The binder covers a largely hydrophobic surface of its target, where a helix rich in aromatic side chains meets several loops. The target is an oxidoreductase molybdopterin-binding domain-containing protein from Pseudomonadota, and the binder is a 64-residue miniprotein with three helices and a tail. All structures and binding effects here are computed, and only experiments could confirm them.

Target sequence: MVKNNLLSPGQFAIDHFPRFGLTQYADKYSTQSSPLDILISGDVEDKIRLAEKDLDPLTRIEQTSDFHCVTTWTRQNLLWSGYRFKDFYQKIILPNVRPSNKANYVIFRSQDGFRSILPLSDLLADEVLLADRLDGEPLSAKHGAPLRLVTPAHYGYKSTKHLTTIEFWPDESKFHPPMYRFMSHPRARVEFEERGLWFPGWFLRYLYRPQIKSTIKLFEETMK

Starting binder: HMDKIMKVLKKIYPGASKKMMKELKDLLESADDDLSDDEKKEKLKKIIKKHKMKPNPDYFNPYD

Here is the predicted structure of the unmutated complex.
Amino acid sequence: MVKNNLLSPGQFAIDHFPRFGLTQYADKYSTQSSPLDILISGDVEDKIRLAEKDLDPLTRIEQTSDFHCVTTWTRQNLLWSGYRFKDFYQKIILPNVRPSNKANYVIFRSQDGFRSILPLSDLLADEVLLADRLDGEPLSAKHGAPLRLVTPAHYGYKSTKHLTTIEFWPDESKFHPPMYRFMSHPRARVEFEERGLWFPGWFLRYLYRPQIKSTIKLFEETMK
Amino acid sequence: HMDKIMKVLKKIYPGASKKMMKELKDLLESADDDLSDDEKKEKLKKIIKKHKMKPNPDYFNPYD
Repeated sequence: MVKNNLLSPGQFAIDHFPRFGLTQYADKYSTQSSPLDILISGDVEDKIRLAEKDLDPLTRIEQTSDFHCVTTWTRQNLLWSGYRFKDFYQKIILPNVRPSNKANYVIFRSQDGFRSILPLSDLLADEVLLADRLDGEPLSAKHGAPLRLVTPAHYGYKSTKHLTTIEFWPDESKFHPPMYRFMSHPRARVEFEERGLWFPGWFLRYLYRPQIKSTIKLFEETMK
Repeated sequence: HMDKIMKVLKKIYPGASKKMMKELKDLLESADDDLSDDEKKEKLKKIIKKHKMKPNPDYFNPYD
């Protein structure tokens, strides 16, 4: 049975999952393999570094969910595998890092310099993953090896790839967006069409949709 | 937040005349009426075409 034929407002479905993003990141592609090495920091009692084995106590989750690009394409039914962020938070972060009780925001930083922020309360939803597998295979470099954030209720620019740092903060003051302010919403929820700041969603659809093909082409060419 | 919108629009369309900027403002202020998304999009396309403006590509390059 075909599932989820309904698309979120302003989205159209595609049948492939392209490498995509801000054009200044197109040439940041690397196939070099590095072991998982994530710094946990912020307004915390103890900073730690995590290797792959440090995630072994967590239960592995398999999850089918959609990926919604803010530029209006949706890839439906991606099979992710990894660990719930809320389990990671409860079983690893709280006992070993002990963030301030006011640390309500989380910054995710990528190896390539990209970053995102979300409220902790959004990240504690059941469908938020730290994922290291896609469609039955380890993540490729194309899609965020060795580990990425997956948050299906939010536009894809929140799902930071190639994670190297996770920071807990009481507010957004440490966050410096990698894009212009109007392009980044604090929550970026797909259900409410929170594509960016100040502009209505239909306007940003118009601005973004014509750029999809050229952006896919650019990101494909820079993988070569 | 209309003043912030207009500042961004000037950066997206840096050569835009006062007339074009007023047309964009009027469209954005009226966009909550019973117009469909397609009708709003067509009005926007007409304004851009009328004023022969090309956007600054650095302001709306897509992201994930």

Each mutant is compared with its parent, the best design up to that point. Changes always refer to binder residues.

What does I5Y+K40V+D64M do? I5 in helix 1 rests on target W198 and F199, K40 in helix 3 lies against target W202, and the terminal D64 only grazes the surface.

Result: Computed binding goes down, and the parent stays. The binder docks differently, with Y5 on target M183, L207 and Y208, V40 on target W198, and M64 near target R205 and Y206. The rearrangement obscures which change is responsible.

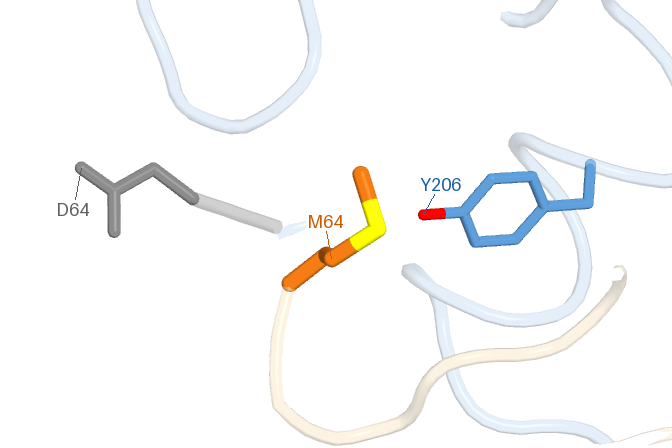
D64M near target Y206, with the old binder overlaid on the new pose (old side chain gray, new orange, target blue). In every panel, a dashed line is a polar contact in that particular model; only those that persist from model to model count as bonds in the text.

How does K4A+L44F fare? K4 in helix 1 touches target W198, while L44 in helix 3 sits among target W202, F203 and Y206.

Result: This mutant is far inferior by the score and has no reliable placement. Phenylalanine may crowd the aromatic cluster, or alanine may give up a useful contact.

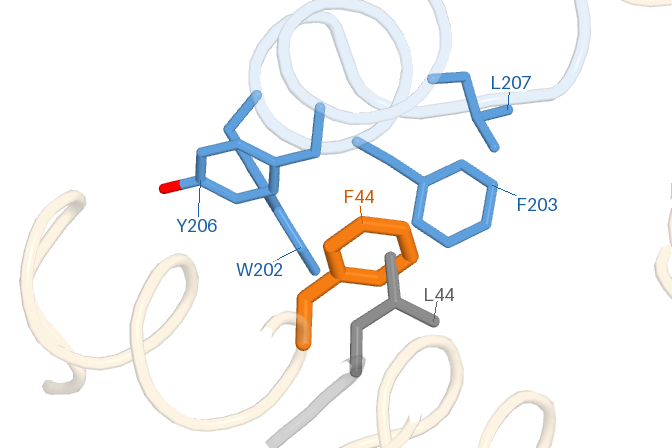
L44F beside target W202, F203, Y206 and L207.

What follows from V8L alone? V8 in helix 1 nestles against target F182, W198 and F199.

Result: The change is predicted to diminish binding sharply, and no convincing pose emerges. Leucine is also hydrophobic, so its size or shape probably fits poorly between these rings.

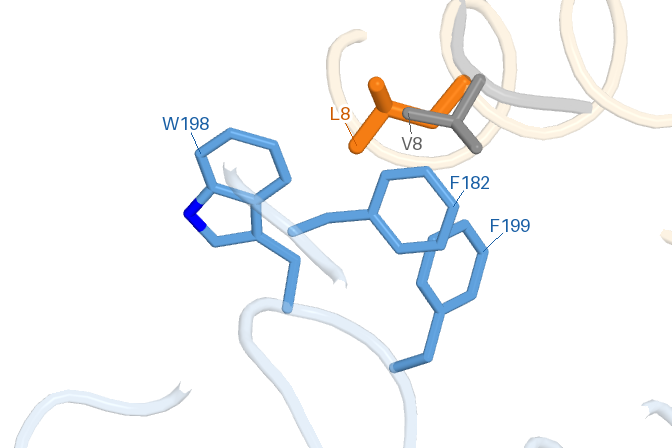
V8L among target F182, W198 and F199.

What about K4R+L27W+Y63E? K4 contacts target W198, L27 in helix 2 meets target W202, and Y63 in the tail lies on target G21.

Result: Computed binding falls steeply, leaving the binder's position uncertain. A bulky tryptophan or a new charge near nonpolar residues could be the cause, but neither is tested alone.

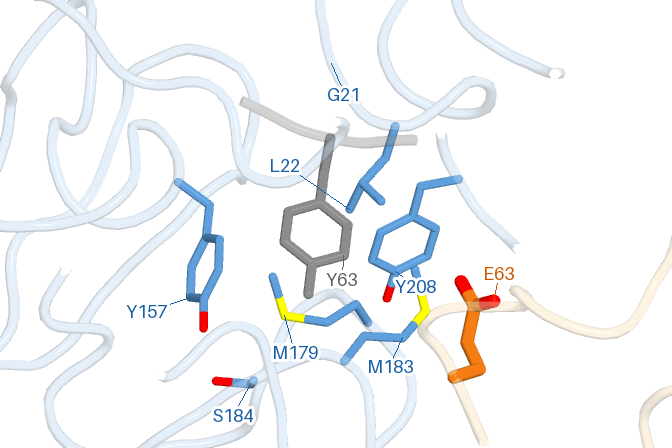
Y63E overlaid on the parent's pose, near target G21, L22, M183 and Y208.

How does L28I+Y59H+Y63W compare? L28 in helix 2 touches target P200, W202 and F203. In the tail, Y59 contacts target Y180 and F182, and Y63 meets target G21.

Result: Predicted binding is essentially unchanged, so the parent is retained. I28 trades target W202 for F199, H59 has no lasting contact, and W63 spreads over target residues including L22, V70, M183 and Y208. Gains and losses may cancel.

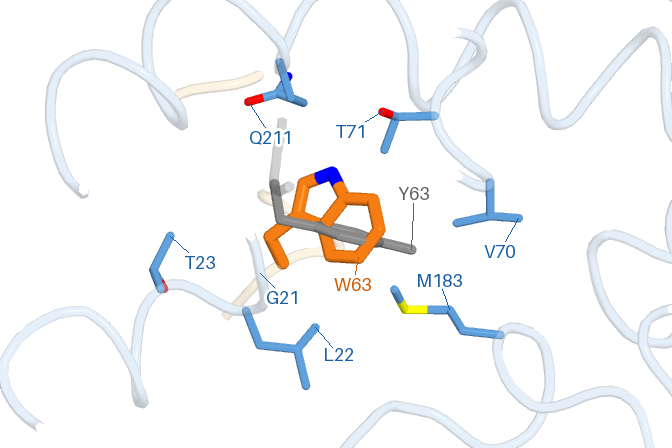
Y63W near target L22, V70, M183 and Q211, with the old binder overlaid on the new pose.

What happens with I5M+I48V? I5 lies against target W198 and F199, and I48 in helix 3 just brushes target Y206.

Result: The pair is predicted to boost binding greatly, and this mutant becomes the parent. M5 rests on target F199, which binder L28 now reaches too, while V48 still only brushes target Y206. Flexible methionine and smaller valine may let the helices settle better, though these modest contact differences hardly explain so large a gain.

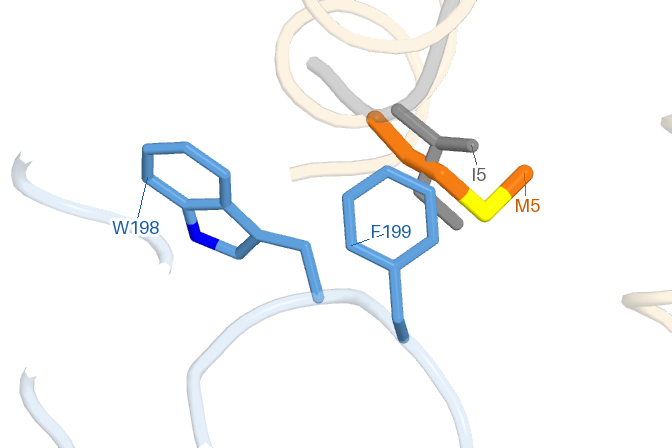
I5M beside target W198 and F199.

Where does Y59L+P62L+D64E lead? In this parent, Y59 touches target Y180 and F182, and P62 touches target F20, Q211 and T215. D64 lies against target F20, F67, G156 and Y157, with backbone hydrogen bonds to target V70 and G156.

Result: Computed binding holds about level, and the parent stays. The pose shifts, putting L59 on target L207 and both L62 and E64 on target Y180. The tail seems able to adopt alternative arrangements of similar merit.

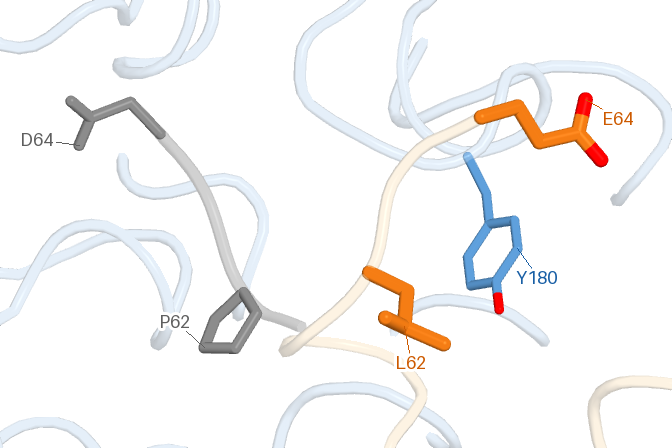
P62L and D64E near target Y180, with the old binder overlaid on the new pose.

What is the effect of D37E+L44I+Y59G? D37 in helix 3 touches target W202 and forms a salt bridge with target R205, close to the like-charged target E193. L44 contacts target W202, F203 and Y206, and Y59 contacts target Y180 and F182.

Result: The modelled interface deteriorates badly. E37 keeps the salt bridge but leaves target W202, I44 keeps the same neighbors, and G59 scarcely reaches target Y180. Losing the tyrosine is tolerated in earlier mutants, so glycine's flexibility or the other changes are likelier explanations.

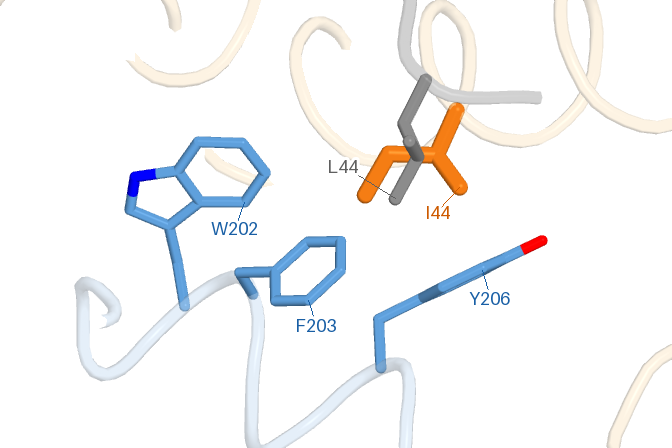
L44I against target W202, F203 and Y206.

How does K40V+K45V perform? These helix 3 lysines lie against target W202 and Y206, respectively.

Result: Predicted binding drops heavily, with no dependable pose. Valine lacks lysine's long hydrocarbon stem and favors helices less, so both packing and helix stability may suffer.

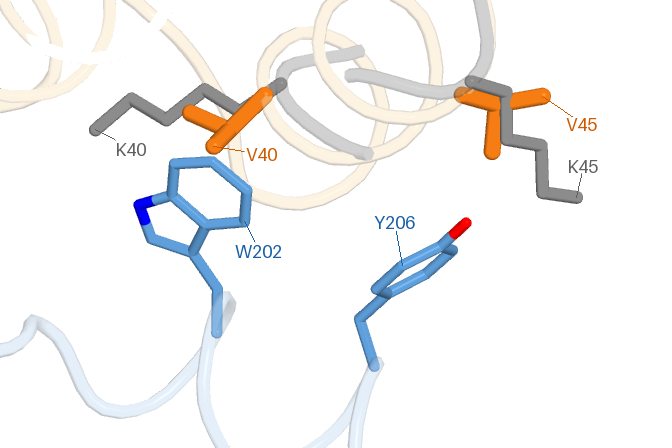
K40V and K45V overlaid on the parent's pose, beside target W202 and Y206.

What comes of Y13F+F60I+N61Q? Y13, in the loop after helix 1, skims target F203, Y206 and L207. In the tail, F60 contacts target L207, Y208 and Q211, and N61 hydrogen-bonds to target T23.

Result: The mutant is superior by the score, and all three changes carry forward. I60 holds target L207 and Y208, F13 makes no steady contact, and Q61 touches only lightly. Elsewhere, binder D38 gains a salt bridge to target R205, binder P55 meets target Y206, and binder Y63 hydrogen-bonds to the backbone of target R195. The benefit may therefore be indirect.

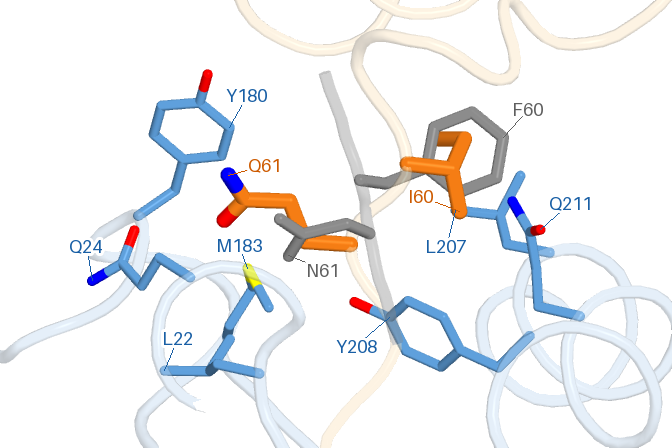
F60I and N61Q near target L22, M183, L207, Y208 and Q211.

What does K41E do by itself? K41 in helix 3 rests on target Y206, close to the positive charge of target R205.

Result: Computed binding goes up, making this the new parent. E41 forms salt bridges with target R205 and R209 while touching target W202 and Y206. Replacing repulsion with attraction probably outweighs the losses, which include the bridge from binder D37 to target R205.

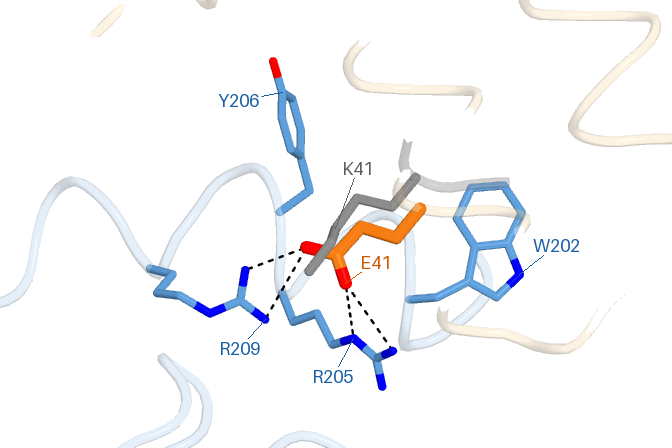
K41E with target W202, R205, Y206 and R209.

How does L9F+E41L turn out? L9 in helix 1 contacts target F199 and F203, and E41 pairs with target R205 and R209.

Result: By the score, the mutant is far inferior. Both positions keep their aromatic neighbors, but L41 cannot form salt bridges, and binder L28 loses target F199 and F203. The missing charge probably matters, and the larger F9 may also displace nearby side chains.

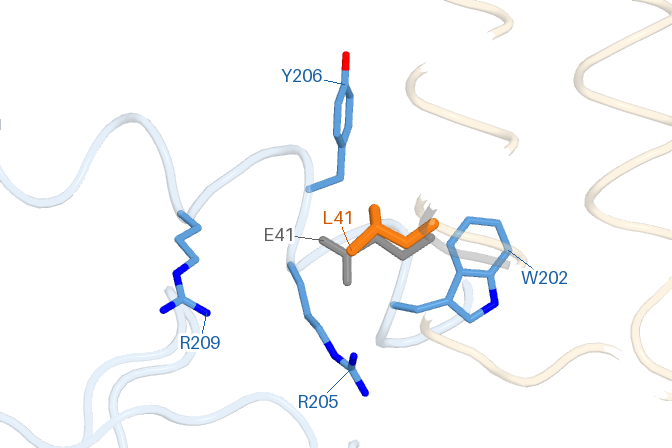
E41L with target W202, R205, Y206 and R209.

And V8K+Y59F? V8 sits against target F182, W198 and F199, and Y59 against target Y180 and F182.

Result: These changes are predicted to diminish binding. K8 keeps the same neighbors, F59 retains only target Y180, and binder Y63 loses a hydrogen bond to target Y208. Placing a charge among nonpolar rings is a plausible cost, although it is not tested separately.

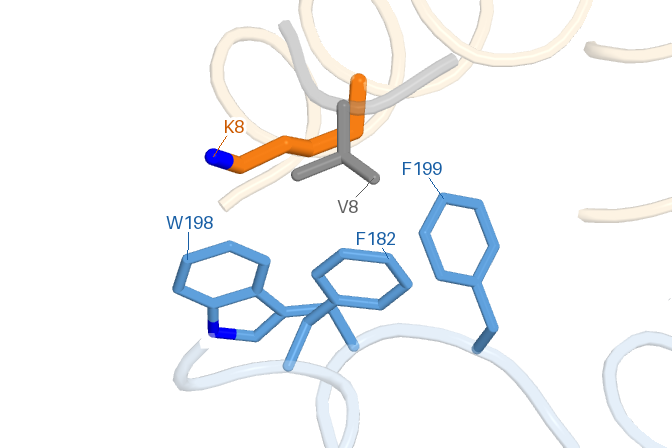
V8K among target F182, W198 and F199.

What does E41Y+L44F+I60F bring? E41 bridges to target R205 and R209, and L44 meets target W202, F203 and Y206. I60 touches target L207 and Y208, with a backbone hydrogen bond to target Q211.

Result: Computed binding goes down markedly. All three rings find contacts, but the salt bridges at 41 and the hydrogen bond at 60 disappear, and binder L9 leaves target F199. Extra aromatic bulk apparently cannot replace these interactions.

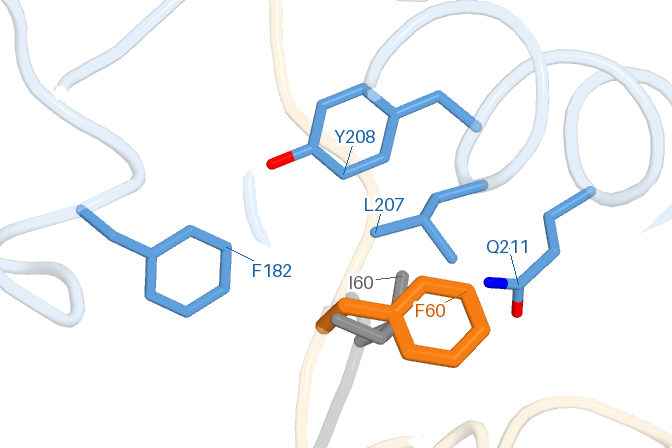
I60F near target F182, L207, Y208 and Q211.

How does the interface respond to D37N+L44Y? D37 touches target W202 near the negative target E193, and L44 lies among target W202, F203 and Y206.

Result: The modelled interface deteriorates severely, although N37 removes a like-charge pairing. Binder Y44 and V48 both lose target Y206, and binder E41 loses its bridge to target R209. Tyrosine may be too large here, nudging helix 3 out of place.

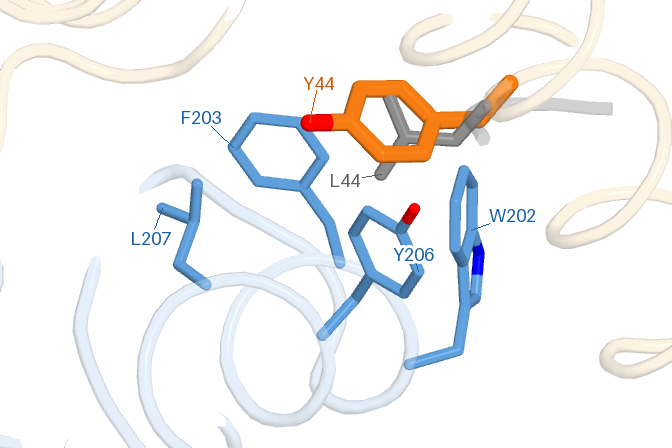
L44Y beside target W202, F203, Y206 and L207.

What happens with Q61N+P62F? In the tail, Q61 only skims the target, while P62 rests on target F20, Q211 and T215.

Result: Predicted binding stays about the same, and the parent is kept. N61 remains peripheral, and F62 moves to target L22 and M183. That new packing may offset the loss of proline's contacts and of the hydrogen bond from binder I60 to target Q211.

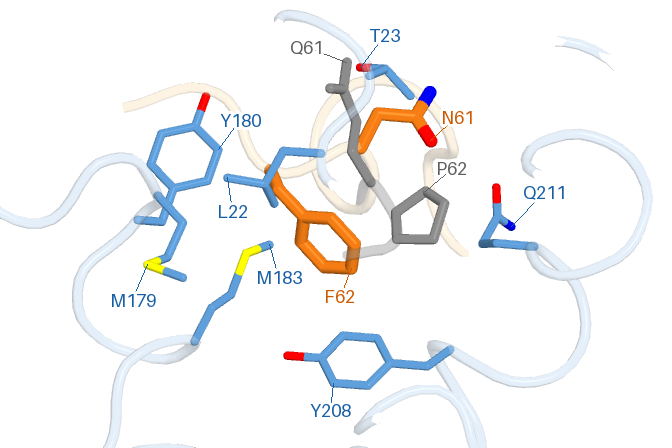
P62F and Q61N near target L22, T23, M183 and Q211, with the old binder overlaid on the new pose.

The best design overall carries I5M+Y13F+K41E+I48V+F60I+N61Q. It is far superior to the start by the score, and its interface is predicted with confidence.

Final binder: HMDKMMKVLKKIFPGASKKMMKELKDLLESADDDLSDDEKEEKLKKIVKKHKMKPNPDYIQPYD

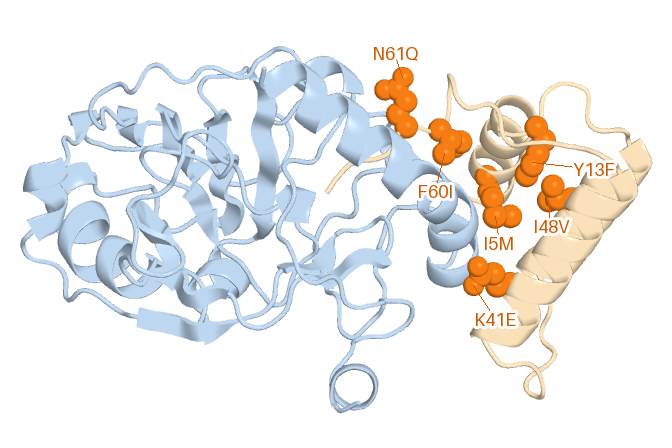
The final complex, with the target pale blue, the binder pale orange and side chains that differ from the start as orange spheres.

For this target, the predictions favor closely fitting aliphatic side chains against the aromatic patch. Binder M5, V8, L9 and L28 together cover target W198, F199 and F203, while binder L44 sits among target W202, F203 and Y206. Methionine at 5 is favored together with valine at 48. Position 8 appears to need a small nonpolar residue, and every mutant replacing L44 fares much worse, though always alongside other changes.

Beside this patch, the predictions favor glutamate at binder position 41, facing target R205 and R209, and keeping the long lysines at 40 and 45. The tail adds contacts through binder Y59, I60, P62, Y63 and D64, but accepts more variety. The changes to avoid are extra bulk at 8 or 44, a charge at 8, paired valines at 40 and 45, and loss of the negative charge at 41.